# Editing a helical minibinder against a 2Fe-2S protein

The starting design is a 69-residue minibinder that lays two helices across the strands and neighboring loops of its target, a 2Fe-2S iron-sulfur cluster binding domain-containing protein from Pseudomonadota.

Target sequence: MALVTFTNKEYRDKTVYAVAGSHTQSLLKLALENKIPIDFSCEDGECGTCAVKVTSIDKKIQRMGGTMTEKEKALLKELGKVSQEELEQMIVNDLPPTWRLACQMIVRDEDIRVEY

Starting design: NNHSHMLKAMIRFITRHLLVIVVIIQNYLDMLYDKYEKEGDYEGIRRVERRYDIIRTIQRRLVRILENL

Predicted structure:
């Protein structure tokens, strides 16, 4: 079970939970099921409007969903959210990503904060 | 030390369970909001919004506790 807290400058915080069997569910789908007003234009990672900042709440567990694909990395670079240097430093230092596409990030058994 | 680590683990467990209860209450308030909105009961909507503001304050404090463990 994961507790996901959505935050936004214009909307108050809302925490939702993902129950057993949701480990294959995207972050975007979880948000939409819980009426979180997250922006999106597509659900396949082509547009980048669902880019969100994600941080782990549990300091001992900093695994942020599934591995980023090369397509996701390229789009987040195009949007100016990450640099190639930052992506390389994450690999070298074994650091979790801080920006993800909500439609591509899989919800894991980890408590996270999502800034949209 | 081990006692501090065990105390943090116990606080995390309790706080996470309280947060689940808060989420259940929020889902109930969402249902009441939808009901009153469909009925056009604006006084009902205002009552739900006041209670939602209180529960959101509690939710934020619980999340902050988890973040600072």
């Amino acid at each position: 079970m994961a507790l996901v807290t959505f935050t936004n400058k214009e909307y108050r915080d809302k925490t939702v939970y993902a129950v057993a069997g949701s480990h294959t569910q995207s972050l975007l789908k979880l948000a939409l099921e819980n009426k979180i007003p997250i922006d999106f234009s597509c659900e396949d990672g082509e547009c980048g409007t669902c880019a969100v900042k994600v941080t782990s709440i549990d300091k001992k567990i900093q695994r942020m969903g599934g591995t980023m694909t090369e397509k996701e990395k390229a789009l987040l670079k195009e949007l100016g959210k990450v640099s190639q240097e930052e992506l390389e430093q994450m690999i070298v230092n074994d650091l979790p990503p801080t920006w993800r596409l909500a439609c591509q990030m899989i919800v894991r058994d980890e408590d996270i904060r999502v800034e949209y | 030390n081990n006692h501090s680590h065990m105390l943090k683990a116990m606080i995390r467990f309790i706080t996470r369970h309280l947060l689940v209860i808060v989420v259940i209450i929020q889902n109930y308030l969402d249902m009441l909001y939808d009901k009153y909105e469909k009925e056009g009961d604006y006084e009902g909507i205002r009552r739900v919004e006041r209670r939602y503001d209180i529960i959101r304050t509690i939710q934020r404090r619980l999340v902050r506790i988890l973040e600072n463990l």

Residues belong to the binder unless marked as the target's. On helix 1, L19, V20 and V23 cover a patch formed by target M1, L3, T15, V16 and Y17. Around them, R12, R16, D30 and D34 form salt bridges with target D58, D111, K14 and K35, respectively. On helix 2, Q59 hydrogen-bonds to target T15, while D53 and E67 pair with target R12 and R113.

Structures and binding changes alike come from a predictive model and its scoring, not from experiment. Each variant is built from and compared with the current lead, initially the starting design.

## 1. Y52I+L66K+E67F

Y52I+L66K+E67F reduces predicted binding. On helix 2, Y52 and L66 only graze the target, whereas E67 rests on target I57 and pairs with target R113. Phenylalanine cannot keep that salt bridge, a plausible cost, although the variant has no reliable pose.

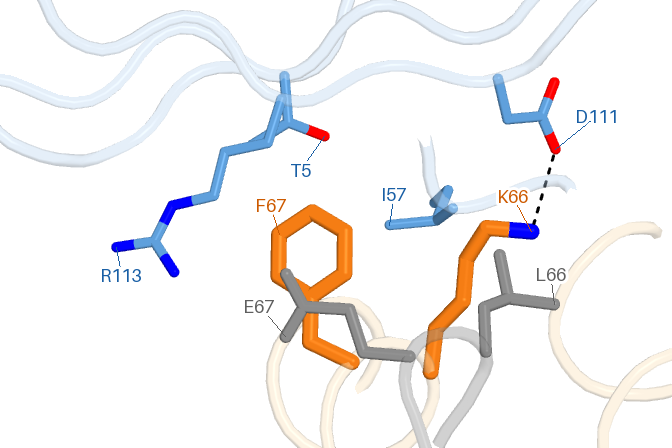
E67F and L66K near target I57 and R113, with old side chains gray, new ones orange and target residues blue. In every panel, a dashed line is a polar contact in that particular model; only those that persist from model to model count as bonds in the text.

## 2. R16V+D34T+Q59A

R16V+D34T+Q59A is far inferior by the score. The edits remove the groups that bond to target D111, K35 and T15. No dependable pose emerges, and the loss cannot be assigned to any one edit.

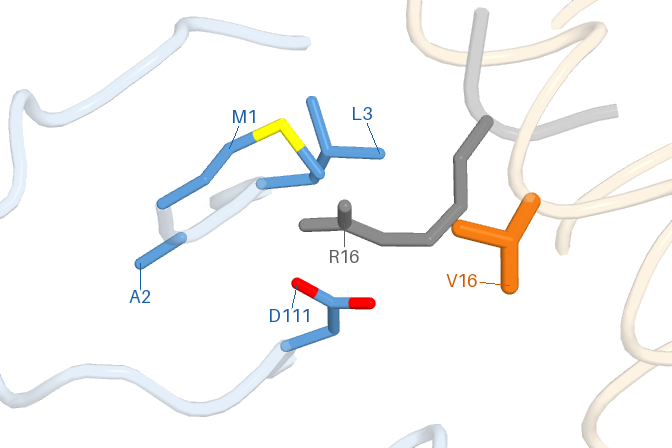
R16V beside target M1, L3 and D111.

## 3. H5D+Q59T+V63S

H5D+Q59T+V63S underperforms in silico. H5 is peripheral, but Q59 lies along target D13, K14 and T15, and V63 meets target T5. The smaller replacements may fall short of these partners, though their placement is uncertain.

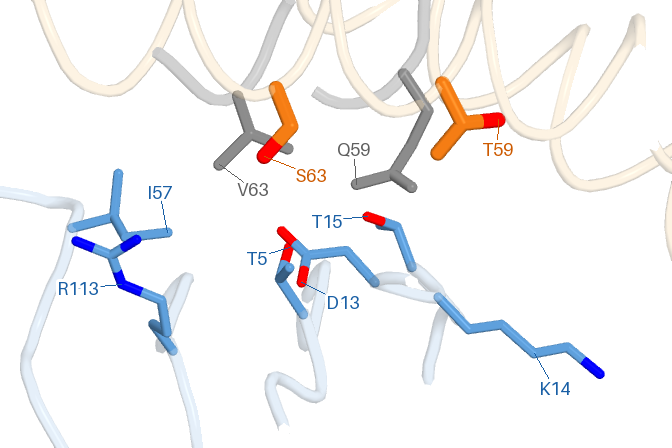
Q59T and V63S with target T5, D13, K14 and T15.

## 4. R60M+L66V

Predicted binding is reduced with R60M+L66V. R60 leans on target D13, while L66 hardly reaches target I57. Removing a positive charge beside an aspartate may hurt, but there is no trustworthy pose to confirm it.

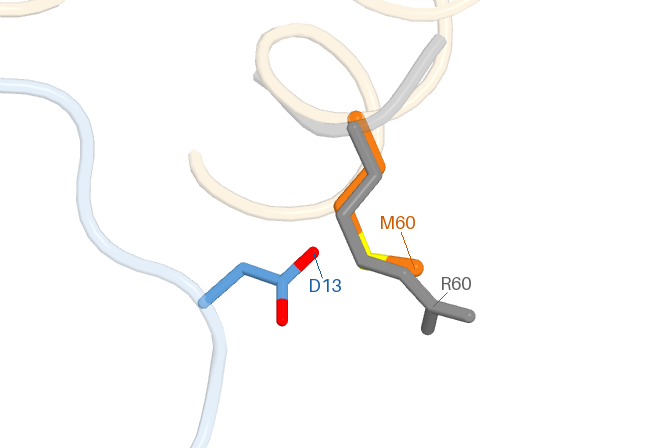
R60M next to target D13.

## 5. V23K+R60K

V23K+R60K underperforms by a wide margin in silico. R60K preserves charge, whereas V23K puts a long, charged chain where valine fits against target T15, V16 and Y17. Crowding or charge burial is plausible, though the new contacts are unresolved.

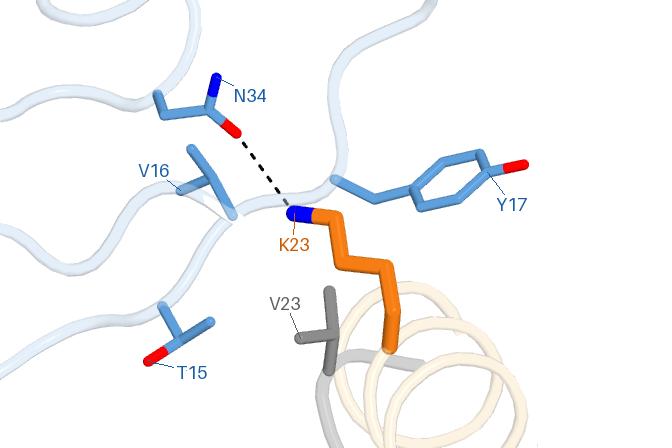
V23K facing target T15, V16 and Y17.

## 6. L19Q+V20A+Q59L

L19Q+V20A+Q59L is inferior by the score. The helix 1 edits shrink the nonpolar surface over target L3, and leucine lacks the amide that Q59 offers target T15. Without a settled pose, either explanation remains possible.

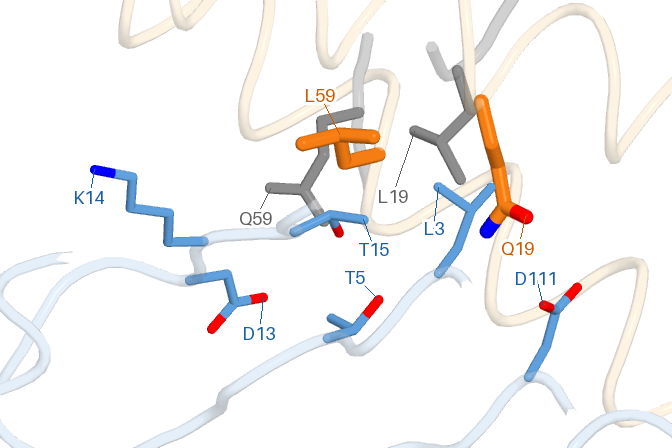
Q59L and L19Q near target L3, K14 and T15.

## 7. V23Q+L69W

With V23Q+L69W, predicted binding is reduced. The terminal L69 only brushes target K59, so suspicion falls on position 23. This variant cannot be placed reliably, but like V23K it suggests that long polar chains suit the target strand poorly here.

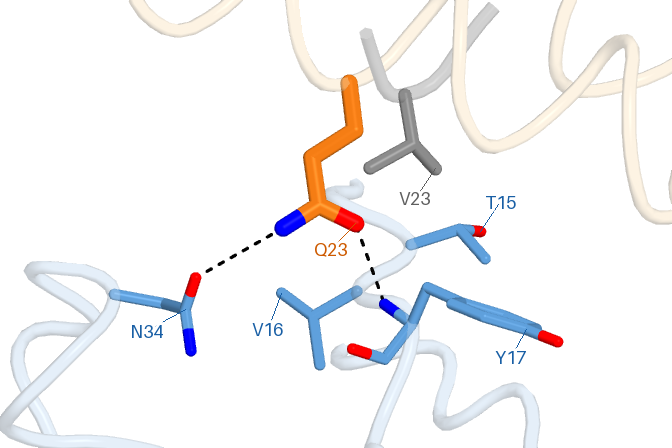
V23Q beside target T15, V16 and Y17.

## 8. R12K+E67L

R12K+E67L underperforms the current lead in silico. Lysine could in principle still pair with target D58, but leucine cannot pair with target R113. That lost salt bridge is the likelier cause, although no firm pose supports it.

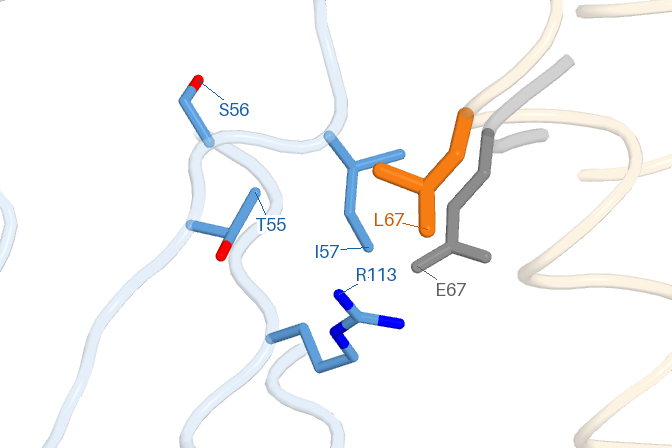
E67L near target I57 and R113.

## 9. R12M+Q59F

By the score, R12M+Q59F is inferior. Nonpolar side chains replace the charge facing target D58 and the amide bonded to target T15. Either loss could matter, and the new arrangement is undetermined.

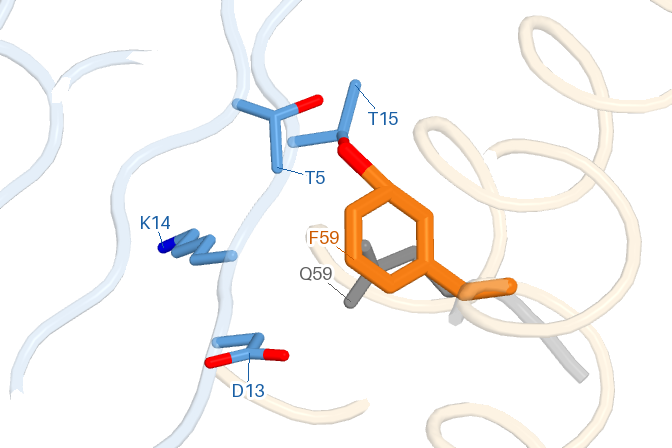
Q59F with target D13, K14 and T15.

## 10. L19Q+V63W+E67W

L19Q+V63W+E67W sharply reduces predicted binding. Position 19, over target L3, turns polar, and bulky rings replace the partners of target T5 and R113. The pose is unreliable, but crowding may compound the loss of charge and hydrophobic contact.

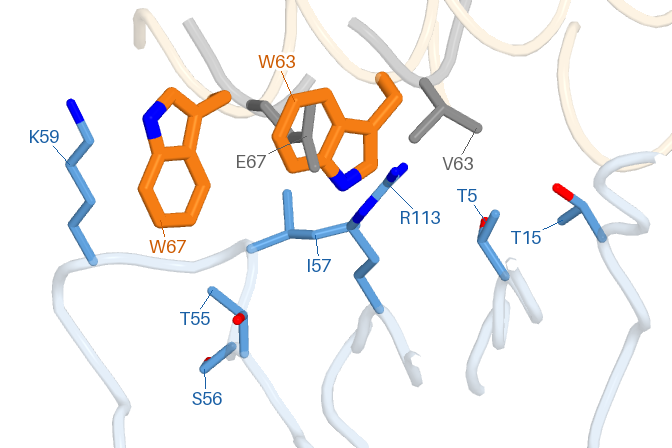
E67W and V63W near target T5, I57 and R113.

## 11. R16V+L19H+E67D

R16V+L19H+E67D is greatly inferior by the score. Valine cannot reproduce the bonds from R16 to target D111 and the target M1 backbone, histidine adds polarity over target L3, and aspartate shortens the reach toward target R113. With no credible pose, all remain suspects.

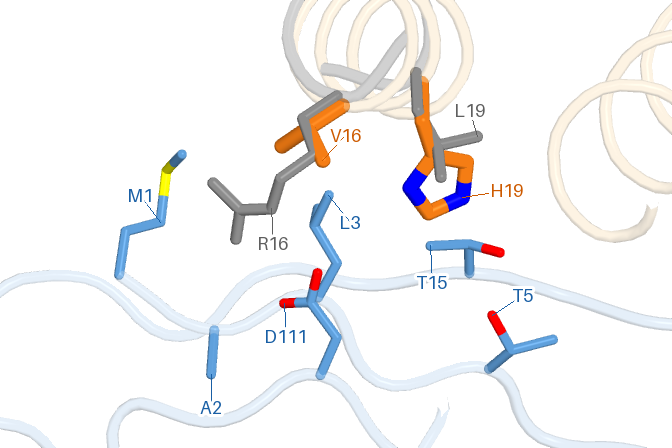
R16V and L19H laid onto the earlier design's pose, with target M1, L3, T15 and D111.

## 12. Q26M+Y52M

Q26M+Y52M greatly improves predicted binding, and both edits are carried forward. Q26 on helix 1 and Y52 on helix 2 only skim target T15 and K14, and neither methionine makes a lasting target contact. Elsewhere, R60 leaves target D13 and R56 approaches the like-charged target K14. These contacts do not explain the gain. Methionine favors helices and might stabilize the binder itself, but that is conjecture.

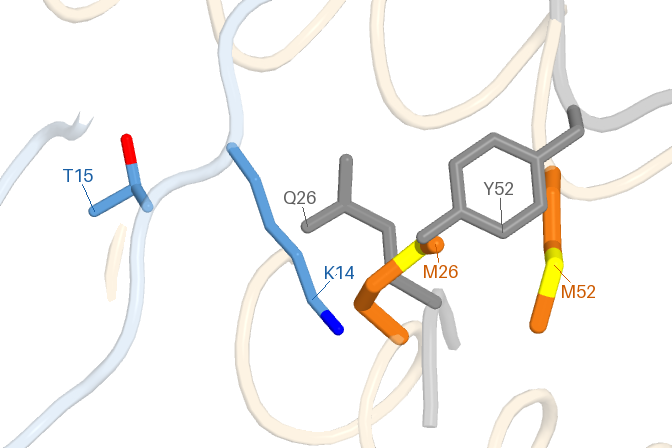
Q26M and Y52M with target K14 and T15.

## 13. Q59H+V63F

Q59H+V63F badly underperforms the current lead in silico. Q59 hydrogen-bonds to the backbone of target D13 and T15, but histidine bonds only to target T15. F63 adds contact with target R113, yet L19 loses target T15, V23 loses target V16, and D53 loses its salt bridge to target R12. The rings may be shifting both helices.

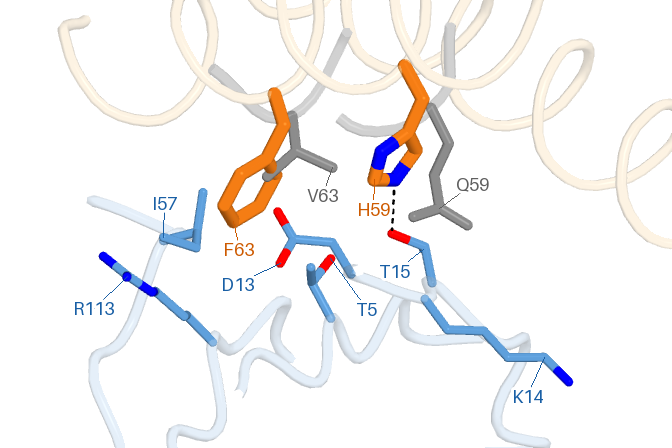
Q59H and V63F among target T5, D13, T15 and R113.

## 14. D34E+L66F

Predicted binding is much reduced by D34E+L66F. The acid paired with target K35 grows longer, and a ring replaces the leucine at the edge of target I57. No reliable pose results, and the old contacts do not explain so large a drop.

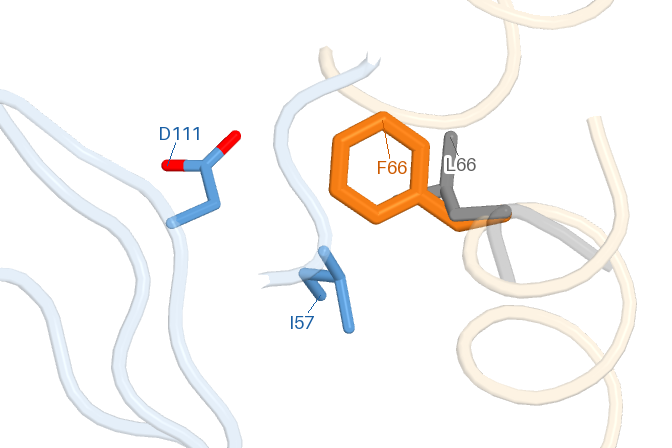
L66F near target I57 and D111.

## 15. R16Q+V63P+L66F

By the score, R16Q+V63P+L66F is far inferior. Glutamine gives up the charge facing target D111, proline probably distorts helix 2 beside target T5, and L66F again adds bulk. The geometry is too uncertain to separate these effects.

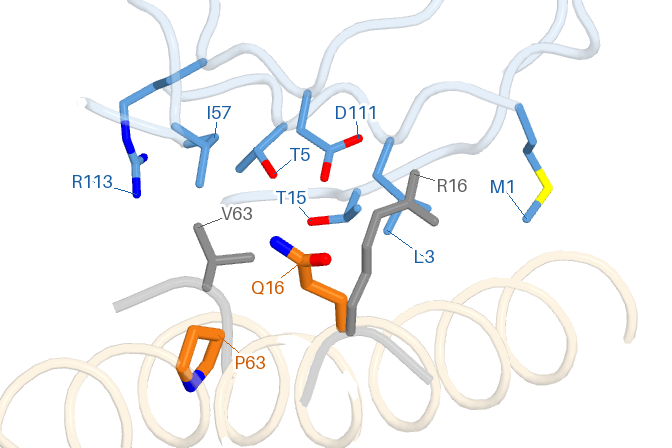
R16Q and V63P laid onto the earlier design's pose, with target L3, T5 and D111.

## 16. R16Y+D30S

R16Y+D30S strongly reduces predicted binding. Neutral residues replace the helix 1 partners of target D111 and K14. The variant has no convincing pose, consistent with these salt bridges helping to position the helix.

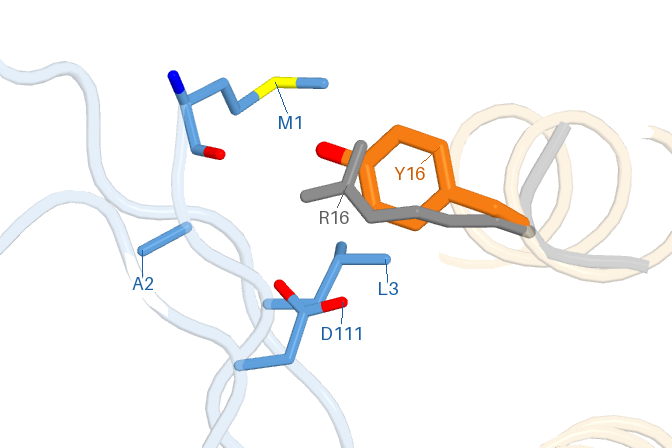
R16Y laid onto the earlier design's pose, with target M1, L3 and D111.

## 17. Q59K+V63M

Q59K+V63M underperforms in silico. Lysine hydrogen-bonds to target T15 but misses the target D13 backbone, and methionine makes only glancing contact with target T5. Packing is gained and lost elsewhere, and D53 again parts from target R12. An amide, which both donates and accepts hydrogen bonds, seems better matched to this stretch of backbone.

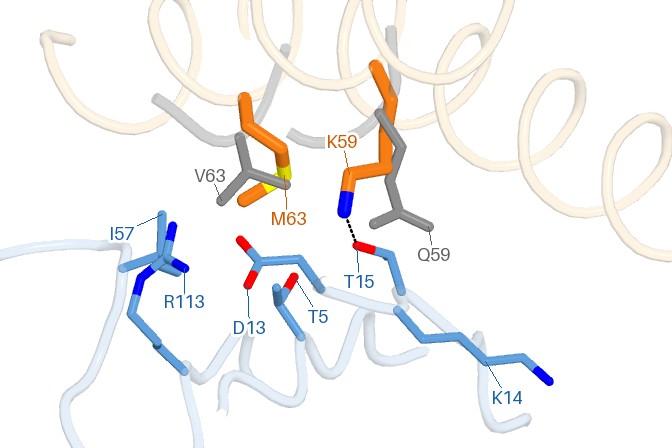
Q59K and V63M near target T5, D13 and T15.

## 18. V20K+V23A+R56E

V20K+V23A+R56E is superior by the score and becomes the current lead. R56 sits beside positive target R12 and K14. Glutamate instead forms a salt bridge with target R12 and a hydrogen bond to the target D13 backbone, despite that aspartate's like charge.

K20 keeps contact with target M1 and trades target L3 for target Y17, while A23 only skims the strand. N27 gains a hydrogen bond to target K14 and M52 meets target R12, although V63 leaves target T5. Charge reversal is an attractive explanation, but no variant isolates it.

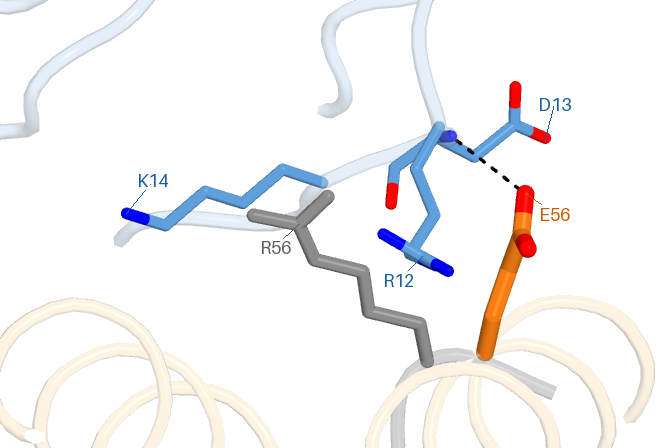
R56E with target R12, D13 and K14.

## 19. M26Q+E37K+Q59N

M26Q+E37K+Q59N leaves predicted binding essentially unchanged, and the edits are not kept. In the current lead, M26 rests on target K14. Q26 keeps that contact and takes over the backbone bonds to target D13 and T15, while the shorter N59 bonds only to target T15. Position 37 makes no steady contact either way. E56 loses its salt bridge as A23, V63 and L66 gain packing, so the changes may offset one another.

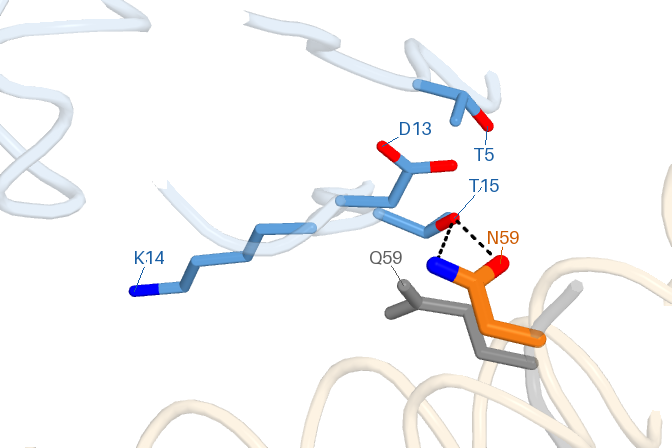
Q59N beside target D13, K14 and T15.

## The final design and what the target wants

The best design is variant 18, which carries V20K+V23A+Q26M+Y52M+R56E and far outperforms the starting design in silico.

Final sequence: NNHSHMLKAMIRFITRHLLKIVAIIMNYLDMLYDKYEKEGDYEGIRRVERRMDIIETIQRRLVRILENL

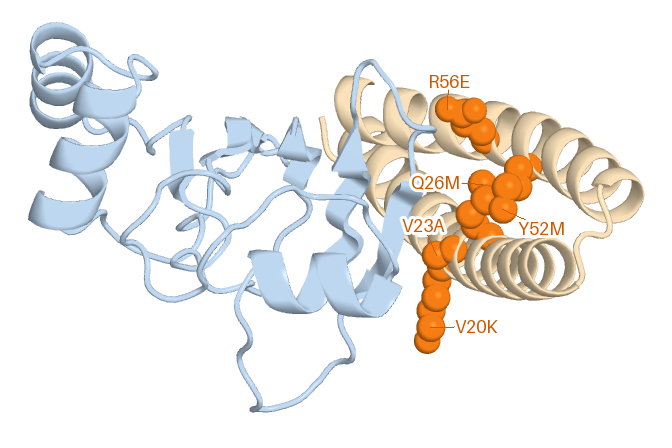
The final complex, with the target pale blue, the binder pale orange and side chains that differ from the start as orange spheres.

The predictions favor a small hydrophobic patch surrounded by matched charges. L19 covers target L3 and T15, while K20 and I24 lie against target Y17. Arginine at 16 pairs with target D111, and acids at 30, 34 and 67 meet target K14, K35 and R113. Acids at 53 and 56 share target R12, and R60 pairs with target D13.

They also favor a glutamine bonded to the backbone of target D13 and T15, supplied here by Q59, and a small residue at 23. Methionines at 26 and 52 bring the largest predicted gain as a pair, for reasons the contacts leave open.

Because the edits come in groups, these preferences are inferences. On that basis, the predictions argue against neutralizing the salt bridges, polar residues at 19, long polar chains at 23, nonpolar or basic residues at 59, and bulky rings or proline at 63.